# Minibinder variants against a Bifidobacterium DUF4160 protein

The starting design was a 91-residue minibinder that laid its second and third helices against a DUF4160 domain-containing protein from an unclassified Bifidobacterium. All structures and binding changes described here were predicted by computation, and none was observed experimentally.

Target sequence, possibly one domain of the protein: MTELFRVMGYSVFFSSQDMHHGVHVHVGKGRKRDLGKFILTKDGHASLAHNRGGLSDYEILKIQDAVEERYKKIVDRWSYQFGSDYHFDK

Starting design: SEAERARRFNALVRRAKRQLRRLFKIAPGNPVLAVFQDLFERLDRRFQAMGPGQREEARATARRFRLQYQQFQQFRRRLLAEHRRRRRQNQ

Computed backbone of the complex, before any changes:
């Protein structure tokens, strides 16, 4: 697990178990590690894959914005950690 | 054409801003509306600042705006339905 940043007390992070998927991030808080998931798209967007944790519309939009504003850094960090042969699922 | 694409983008921005103004009247201080307002203003500024050598970046910015607009429409529909319910309860 690699925490990329925090927003509103939520952790946005990579999981090592997901290295075969397209570039994506998980949202967690404390012991809860699967509150939400965003897929990074080739167009620079962060698409919500799931919201099992019941995050509010406000929280979703703020986290989405935070991911999109850090898009290049997140993709670069993914490439460093999981390999330069990464892809985008969307 | 790029000119046609820019015209469509500008029209969408105007529509989003108009719809936001109306929604702020029925839900003043709504924090989600404020987030959409900030997102739309930033993407508009980013798109308008791009030159001819940044064509692909401009297209990506416009695409991001359209996706945000789709999310906004879903939220707008929910907010309007809630507002209509409150008016009926106050009759």
């Amino acid at each position: 697990m690699t925490e990329l940043f925090r927003v509103m007390g939520y952790s946005v992070f990579f999981s090592s178990q997901d290295m075969h998927h397209g570039v994506h991030v998980h949202v967690g808080k404390g012991r809860k590690r699967d509150l939400g998931k965003f897929i990074l798209t080739k167009d620079g967007h962060a698409s919500l894959a799931h919201n099992r944790g019941g995050l509010s519309d406000y929280e979703i939009l703020k986290i989405q914005d935070a991911v999109e504003e850090r898009y290049k850094k997140i993709v670069d960090r993914w490439s460093y950690q999981f390999g330069s042969d990464y892809h985008f699922d969307k | 054409s790029e000119a046609e694409r820019a015209r469509r983008f500008n029209a969408l921005v105007r529509r989003a801003k108009r719809q936001l103004r109306r929604l702020f009247k029925i839900a003043p201080g709504n924090p989600v509306l404020a987030v959409f307002q900030d997102l739309f203003e930033r993407l508009d500024r980013r798109f308008q600042a791009m030159g001819p050598g940044q064509r692909e970046e401009a297209r990506a910015t416009a695409r991001r705006f359209r996706l945000q607009y789709q999310q906004f429409q879903q939220f707008r529909r929910r907010l309007l339905a809630e507002h209509r319910r409150r008016r009926r309860q106050n009759q």

The target site was a largely acidic helical surface from Asp57 to Glu69, together with Asp43 in a loop and His45 in a strand. On binder helix 2, Pro31, Val32, Val35 and Phe36 covered the area around target Tyr58 and Leu61, while Arg42 and Arg46 formed salt bridges further along. Binder helix 3 stretched from Arg63, beside target Asp43, to Arg78, beside target Asp57. Each mutant was made from and compared with the parent, meaning the best design up to that point.

1. Phe36Glu+Gln68Ile replaced a helix 2 ring that rested on target Leu61 and a helix 3 glutamine that grazed target His45, Leu61, Gln64 and Glu68. The mutant was predicted to bind far more weakly and was dropped. It could not be placed reliably on the target. A carboxylate probably suited the nonpolar leucine poorly, although neither mutation was tested alone.

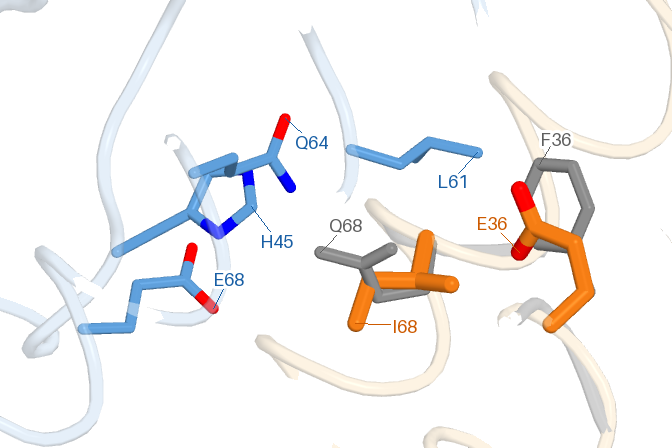
Phe36Glu+Gln68Ile is laid onto the parent's pose near target His45, Leu61, Gln64 and Glu68, with old side chains gray, new ones orange and target residues blue. The close-ups each come from a single predicted structure, whose polar contacts are dashed; some don't hold up in repeat predictions, and the text doesn't count them.

2. Gln71Lys+Phe75Asn altered helix 3, where Gln71 hydrogen-bonded to target Gln64 and Phe75 lightly touched target Asp57. The predicted effect was strongly negative, so the parent stayed. No dependable binding arrangement emerged. Disturbing the hydrogen bond, or exchanging a ring for asparagine, a poor helix former, could have been responsible.

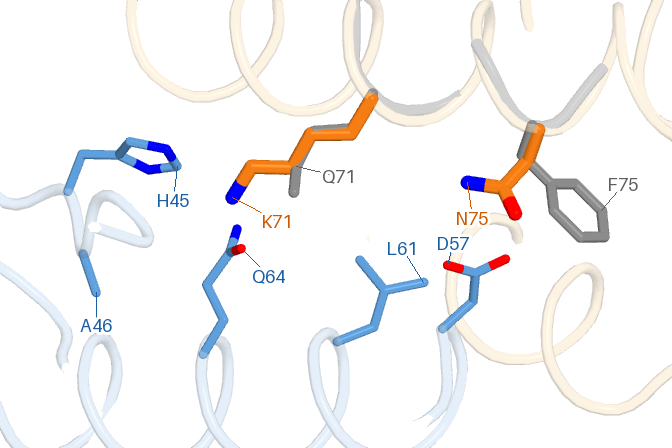
Gln71Lys+Phe75Asn is overlaid on the parent's pose beside target His45, Ala46, Asp57, Leu61 and Gln64.

3. Arg64Pro removed a helix 3 arginine that lay against target Glu68 and formed salt bridges with both it and target Glu69. This was expected to reduce affinity greatly and was not kept. The binder's position became uncertain. Proline has neither a positive charge nor a backbone amide hydrogen, so it may have both lost the charge pairing and distorted the helix.

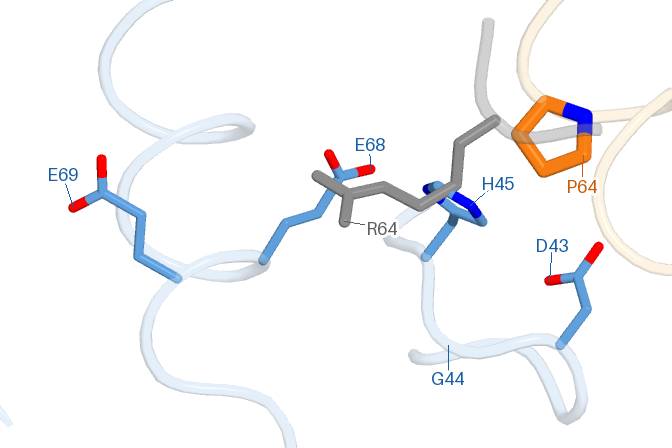
Arg64Pro is shown with target Asp43, Gly44, His45, Glu68 and Glu69.

4. Phe75Tyr added a hydroxyl to the helix 3 ring that brushed target Asp57. The mutant was far superior by the score and became the parent. Tyr75 still made only marginal contact with that aspartate, so the contacts did not explain the gain. A ring able to donate a hydrogen bond may have been a better neighbor for a carboxylate, though no such bond appeared.

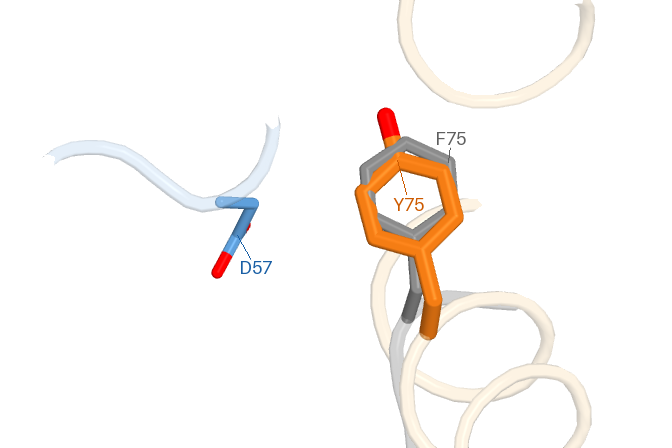
Phe75Tyr is shown next to target Asp57.

5. Arg63Lys+Arg64Met changed adjacent helix 3 residues. In the new parent, Arg63 leaned on target Asp43, while Arg64 contacted target His45, including through a backbone hydrogen bond, and formed salt bridges with target Asp65, Glu68 and Glu69. Much weaker binding was predicted, and the pair was discarded. No trustworthy complex resulted. Losing a charge shared among three acids seemed a likelier cause than the conservative lysine, but the two were not separated.

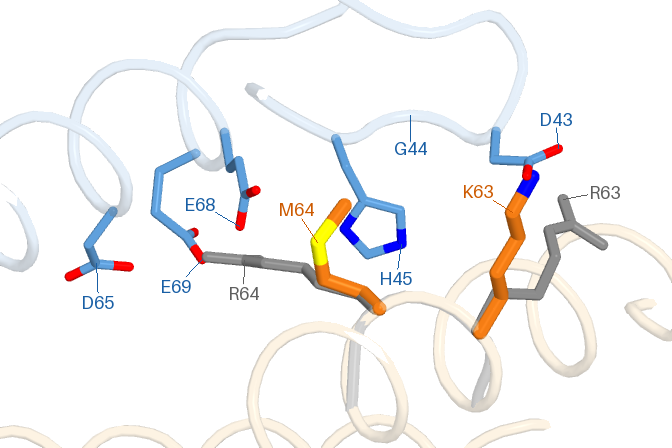
Arg63Lys+Arg64Met is laid onto the parent's pose with target Asp43, Gly44, His45, Asp65, Glu68 and Glu69.

6. Leu39Lys+Gln71Thr exchanged the helix 2 leucine lying against target Asp65 and the glutamine bonded to target Gln64. The mutant was inferior by the score and was set aside. Lys39 made a salt bridge with target Glu68, but Thr71 had no lasting contact. Binder Arg64 gained contacts with target Gly44 while losing its packing against target Glu68 and its bridges to target Asp65 and Glu69. The new charge pair apparently did not make up for these losses.

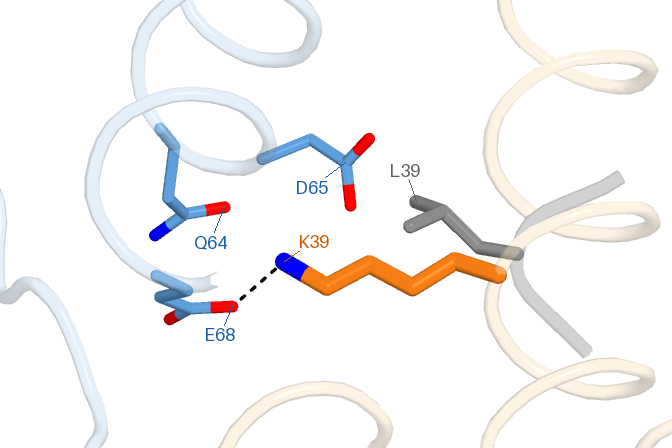
Leu39Lys is shown with target Gln64, Asp65 and Glu68.

7. Pro31Ala+Leu39Met changed two helix 2 residues that rested on target Tyr58 and Asp65, respectively. The predicted effect was neutral, leaving the parent in place. Ala31 kept the tyrosine contact, and Met39 reached target Leu61 as well as Asp65. Both positions seemed to accept another nonpolar side chain of broadly similar size.

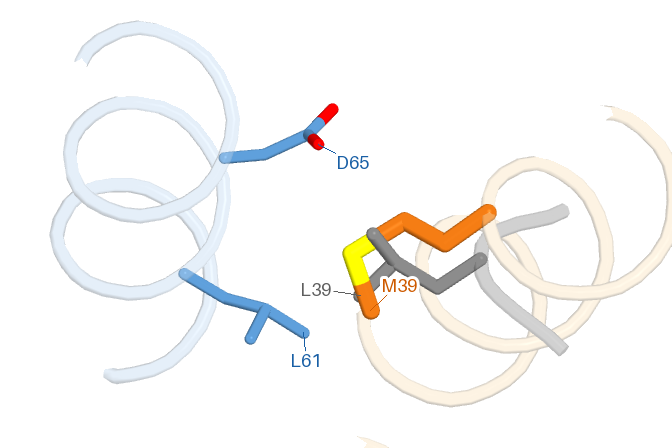
Leu39Met is shown beside target Leu61 and Asp65.

8. Leu39Ile+Tyr69Phe replaced the same leucine on target Asp65, along with a helix 3 tyrosine that had no persistent target contact. The pair was expected to enhance affinity, and both mutations passed into the new parent. Ile39 touched target Leu61 and Asp65, binder Arg42 gained packing against target Glu69, and Phe69 remained without a steady partner. Isoleucine may have fitted more snugly, but methionine had also reached that leucine without a net gain, and an indirect contribution from Phe69 could not be excluded.

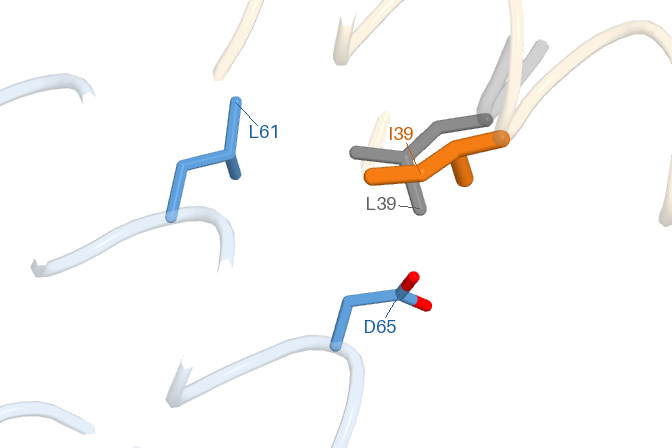
Leu39Ile is shown beside target Leu61 and Asp65.

9. Val35Phe+Leu67Glu changed a helix 2 valine nestled among target Tyr58, Leu61 and Lys62, and a helix 3 leucine on target His45. The mutant was predicted to bind far more weakly and went no further. Its placement was unresolved. The ring may have crowded the valine's niche, or the acidic surface may have repelled the glutamate.

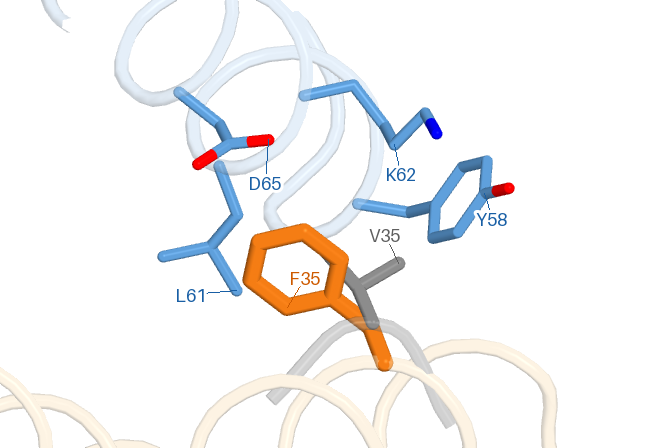
Val35Phe is shown among target Tyr58, Leu61, Lys62 and Asp65.

10. Gln71Asn shortened the helix 3 side chain that hydrogen-bonded to target Gln64 by one methylene group. The predicted effect was negative, and glutamine was retained. Asn71 still made the bond, so contacts alone did not account for the decline. The shorter amide perhaps reached its partner with poorer geometry.

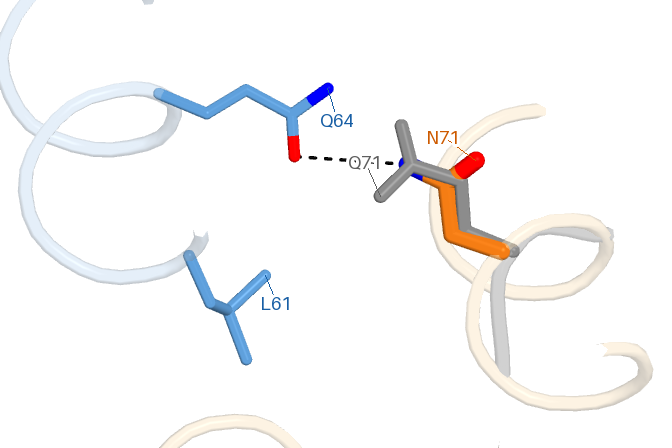
Gln71Asn is shown with target Leu61 and Gln64.

11. Arg64Val put a small, branched residue in place of the arginine bridging target Asp65, Glu68 and Glu69. By the score it was far inferior, and the parent stood. Val64 settled against target Gly44 and His45 with no salt bridges, and binder Arg63 lost its hydrogen bond to the backbone of target Asp43. Nonpolar packing was evidently a poor substitute for pairing with the acids.

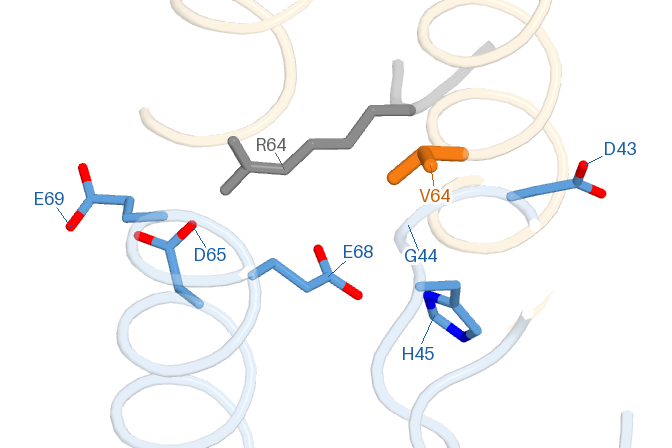
Arg64Val is shown with target Asp43, Gly44, His45, Asp65, Glu68 and Glu69.

12. Phe36Trp+Gln68Met enlarged the ring on target Leu61 and replaced a glutamine that, in this parent, hydrogen-bonded to target Gln64 and Glu68. Affinity was expected to stay about the same, and neither mutation was adopted. Trp36 preserved the leucine contact, while Met68 gave up the bonds and lay against target His45. Unless the effects cancelled, a larger aromatic fitted and those bonds mattered little.

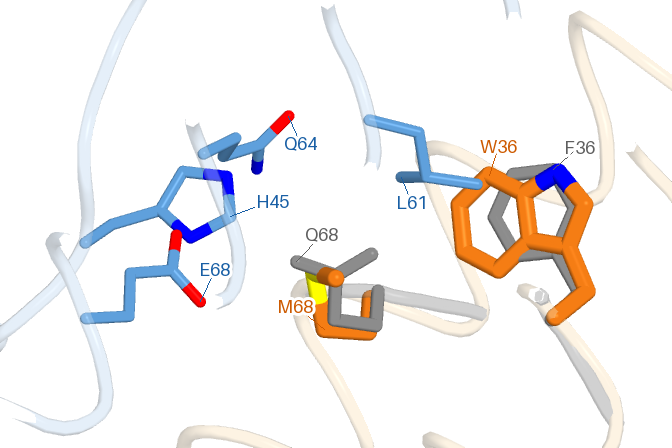
Phe36Trp+Gln68Met is shown near target His45, Leu61, Gln64 and Glu68.

13. Asp38Glu+Leu67Asn lengthened a helix 2 acid that sat near the like charge of target Asp65, and replaced the leucine on target His45. The mutant was about level by the score, so the parent remained. Glu38 just grazed target Lys62. Asn67 kept the histidine contact and hydrogen-bonded to target Asp43, whose backbone lost its bond with binder Arg63. One hydrogen bond may simply have replaced another.

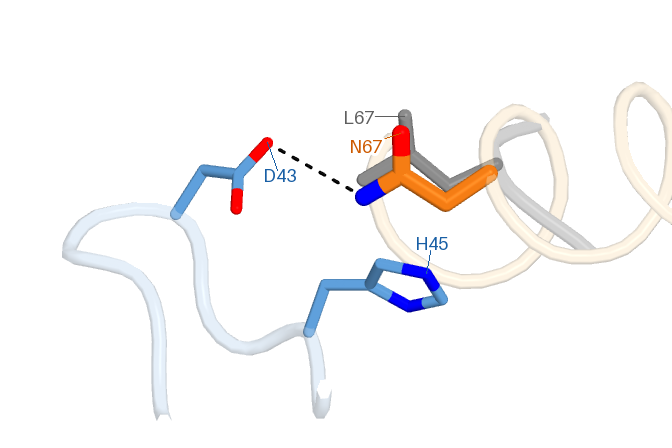
Leu67Asn is shown with target Asp43 and His45.

14. Leu67Asn alone changed the leucine on target His45 while leaving binder Asp38 intact. It was predicted to bind about as tightly as the parent and was not carried forward. Asn67 still touched the histidine, but neither it nor binder Arg63 hydrogen-bonded to target Asp43. This suggested that bonding to that loop contributed little, and that Asp38Glu had also been roughly neutral.

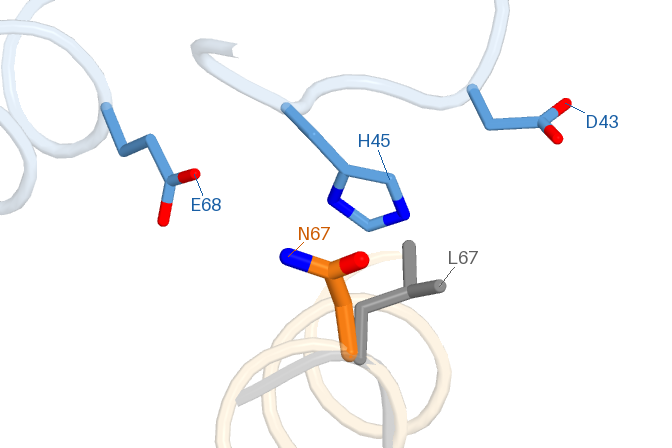
Leu67Asn is shown with target Asp43, His45 and Glu68.

15. Gln68Leu removed the helix 3 amide bonded to target Gln64 and Glu68. The predicted effect was negligible, and the parent was kept. Leu68 only skimmed target Leu61 and Gln64, and binder Asp38 no longer lay close to target Asp65. As with methionine here, the hydrogen bonds seemed dispensable, perhaps because they offered little advantage over bonds to water.

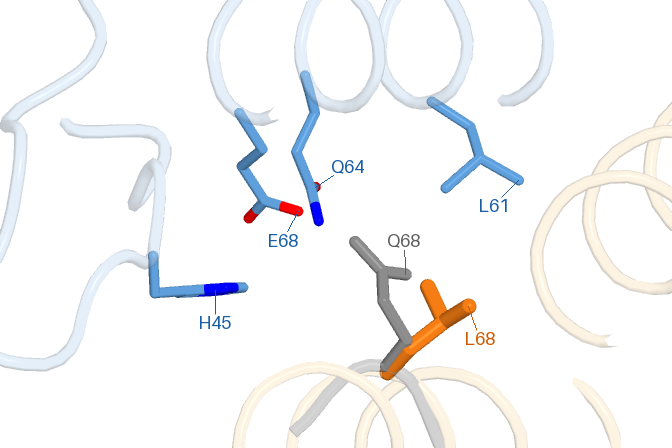
Gln68Leu is shown beside target His45, Leu61, Gln64 and Glu68.

16. Arg64His substituted an imidazole side chain for the arginine paired with target Asp65, Glu68 and Glu69. It was expected to reduce affinity sharply and was dropped. His64 touched target His45 and hydrogen-bonded to target Glu68 but made no salt bridges. Binder Arg63 and Gln68 also lost their bonds to target Asp43 and Gln64, respectively. Histidine, shorter and mostly uncharged at neutral pH, probably could not serve three acids at once.

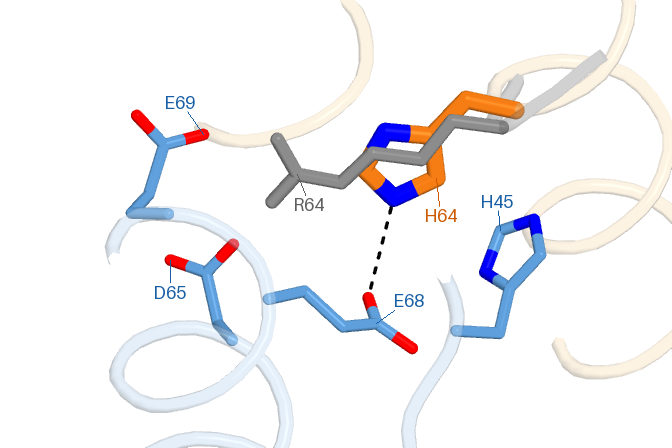
Arg64His is shown with target His45, Asp65, Glu68 and Glu69.

The best design overall was mutant 8, which carried Leu39Ile+Tyr69Phe+Phe75Tyr. It was predicted to bind far more tightly than the starting design, with a confidently modelled interface in which Tyr75 now rested against target Asp57.

Final design: SEAERARRFNALVRRAKRQLRRLFKIAPGNPVLAVFQDIFERLDRRFQAMGPGQREEARATARRFRLQFQQFQQYRRRLLAEHRRRRRQNQ

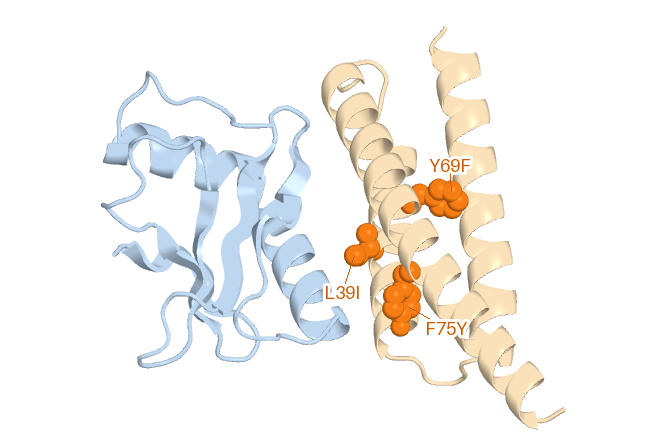
The whole final complex is shown with the target pale blue, the binder pale orange and side chains that differ from the start as orange spheres.

Against this target, the predictions favored long, positively charged side chains facing the acids. Binder Arg64 was the clearest case, since every replacement tried was far inferior by the score. Binder Arg42, Arg46 and Arg78 also formed salt bridges but were never varied. Elsewhere on helix 3, the predictions preferred tyrosine at position 75, beside target Asp57, and a full-length glutamine at 71, opposite target Gln64.

Around target Tyr58 and Leu61, the favored binder surface was nonpolar: compact residues at 31, 32 and 35, an aromatic at 36, and isoleucine at 39, which was tested only together with Phe69. Binder positions 38, 67 and 68 tolerated some change. The predictions argued against replacing Arg64 or shortening Gln71 and, less certainly because the evidence came from double mutants, against acids at 36 or 67, a bulky ring at 35, lysine at 39 or 71, and asparagine at 75.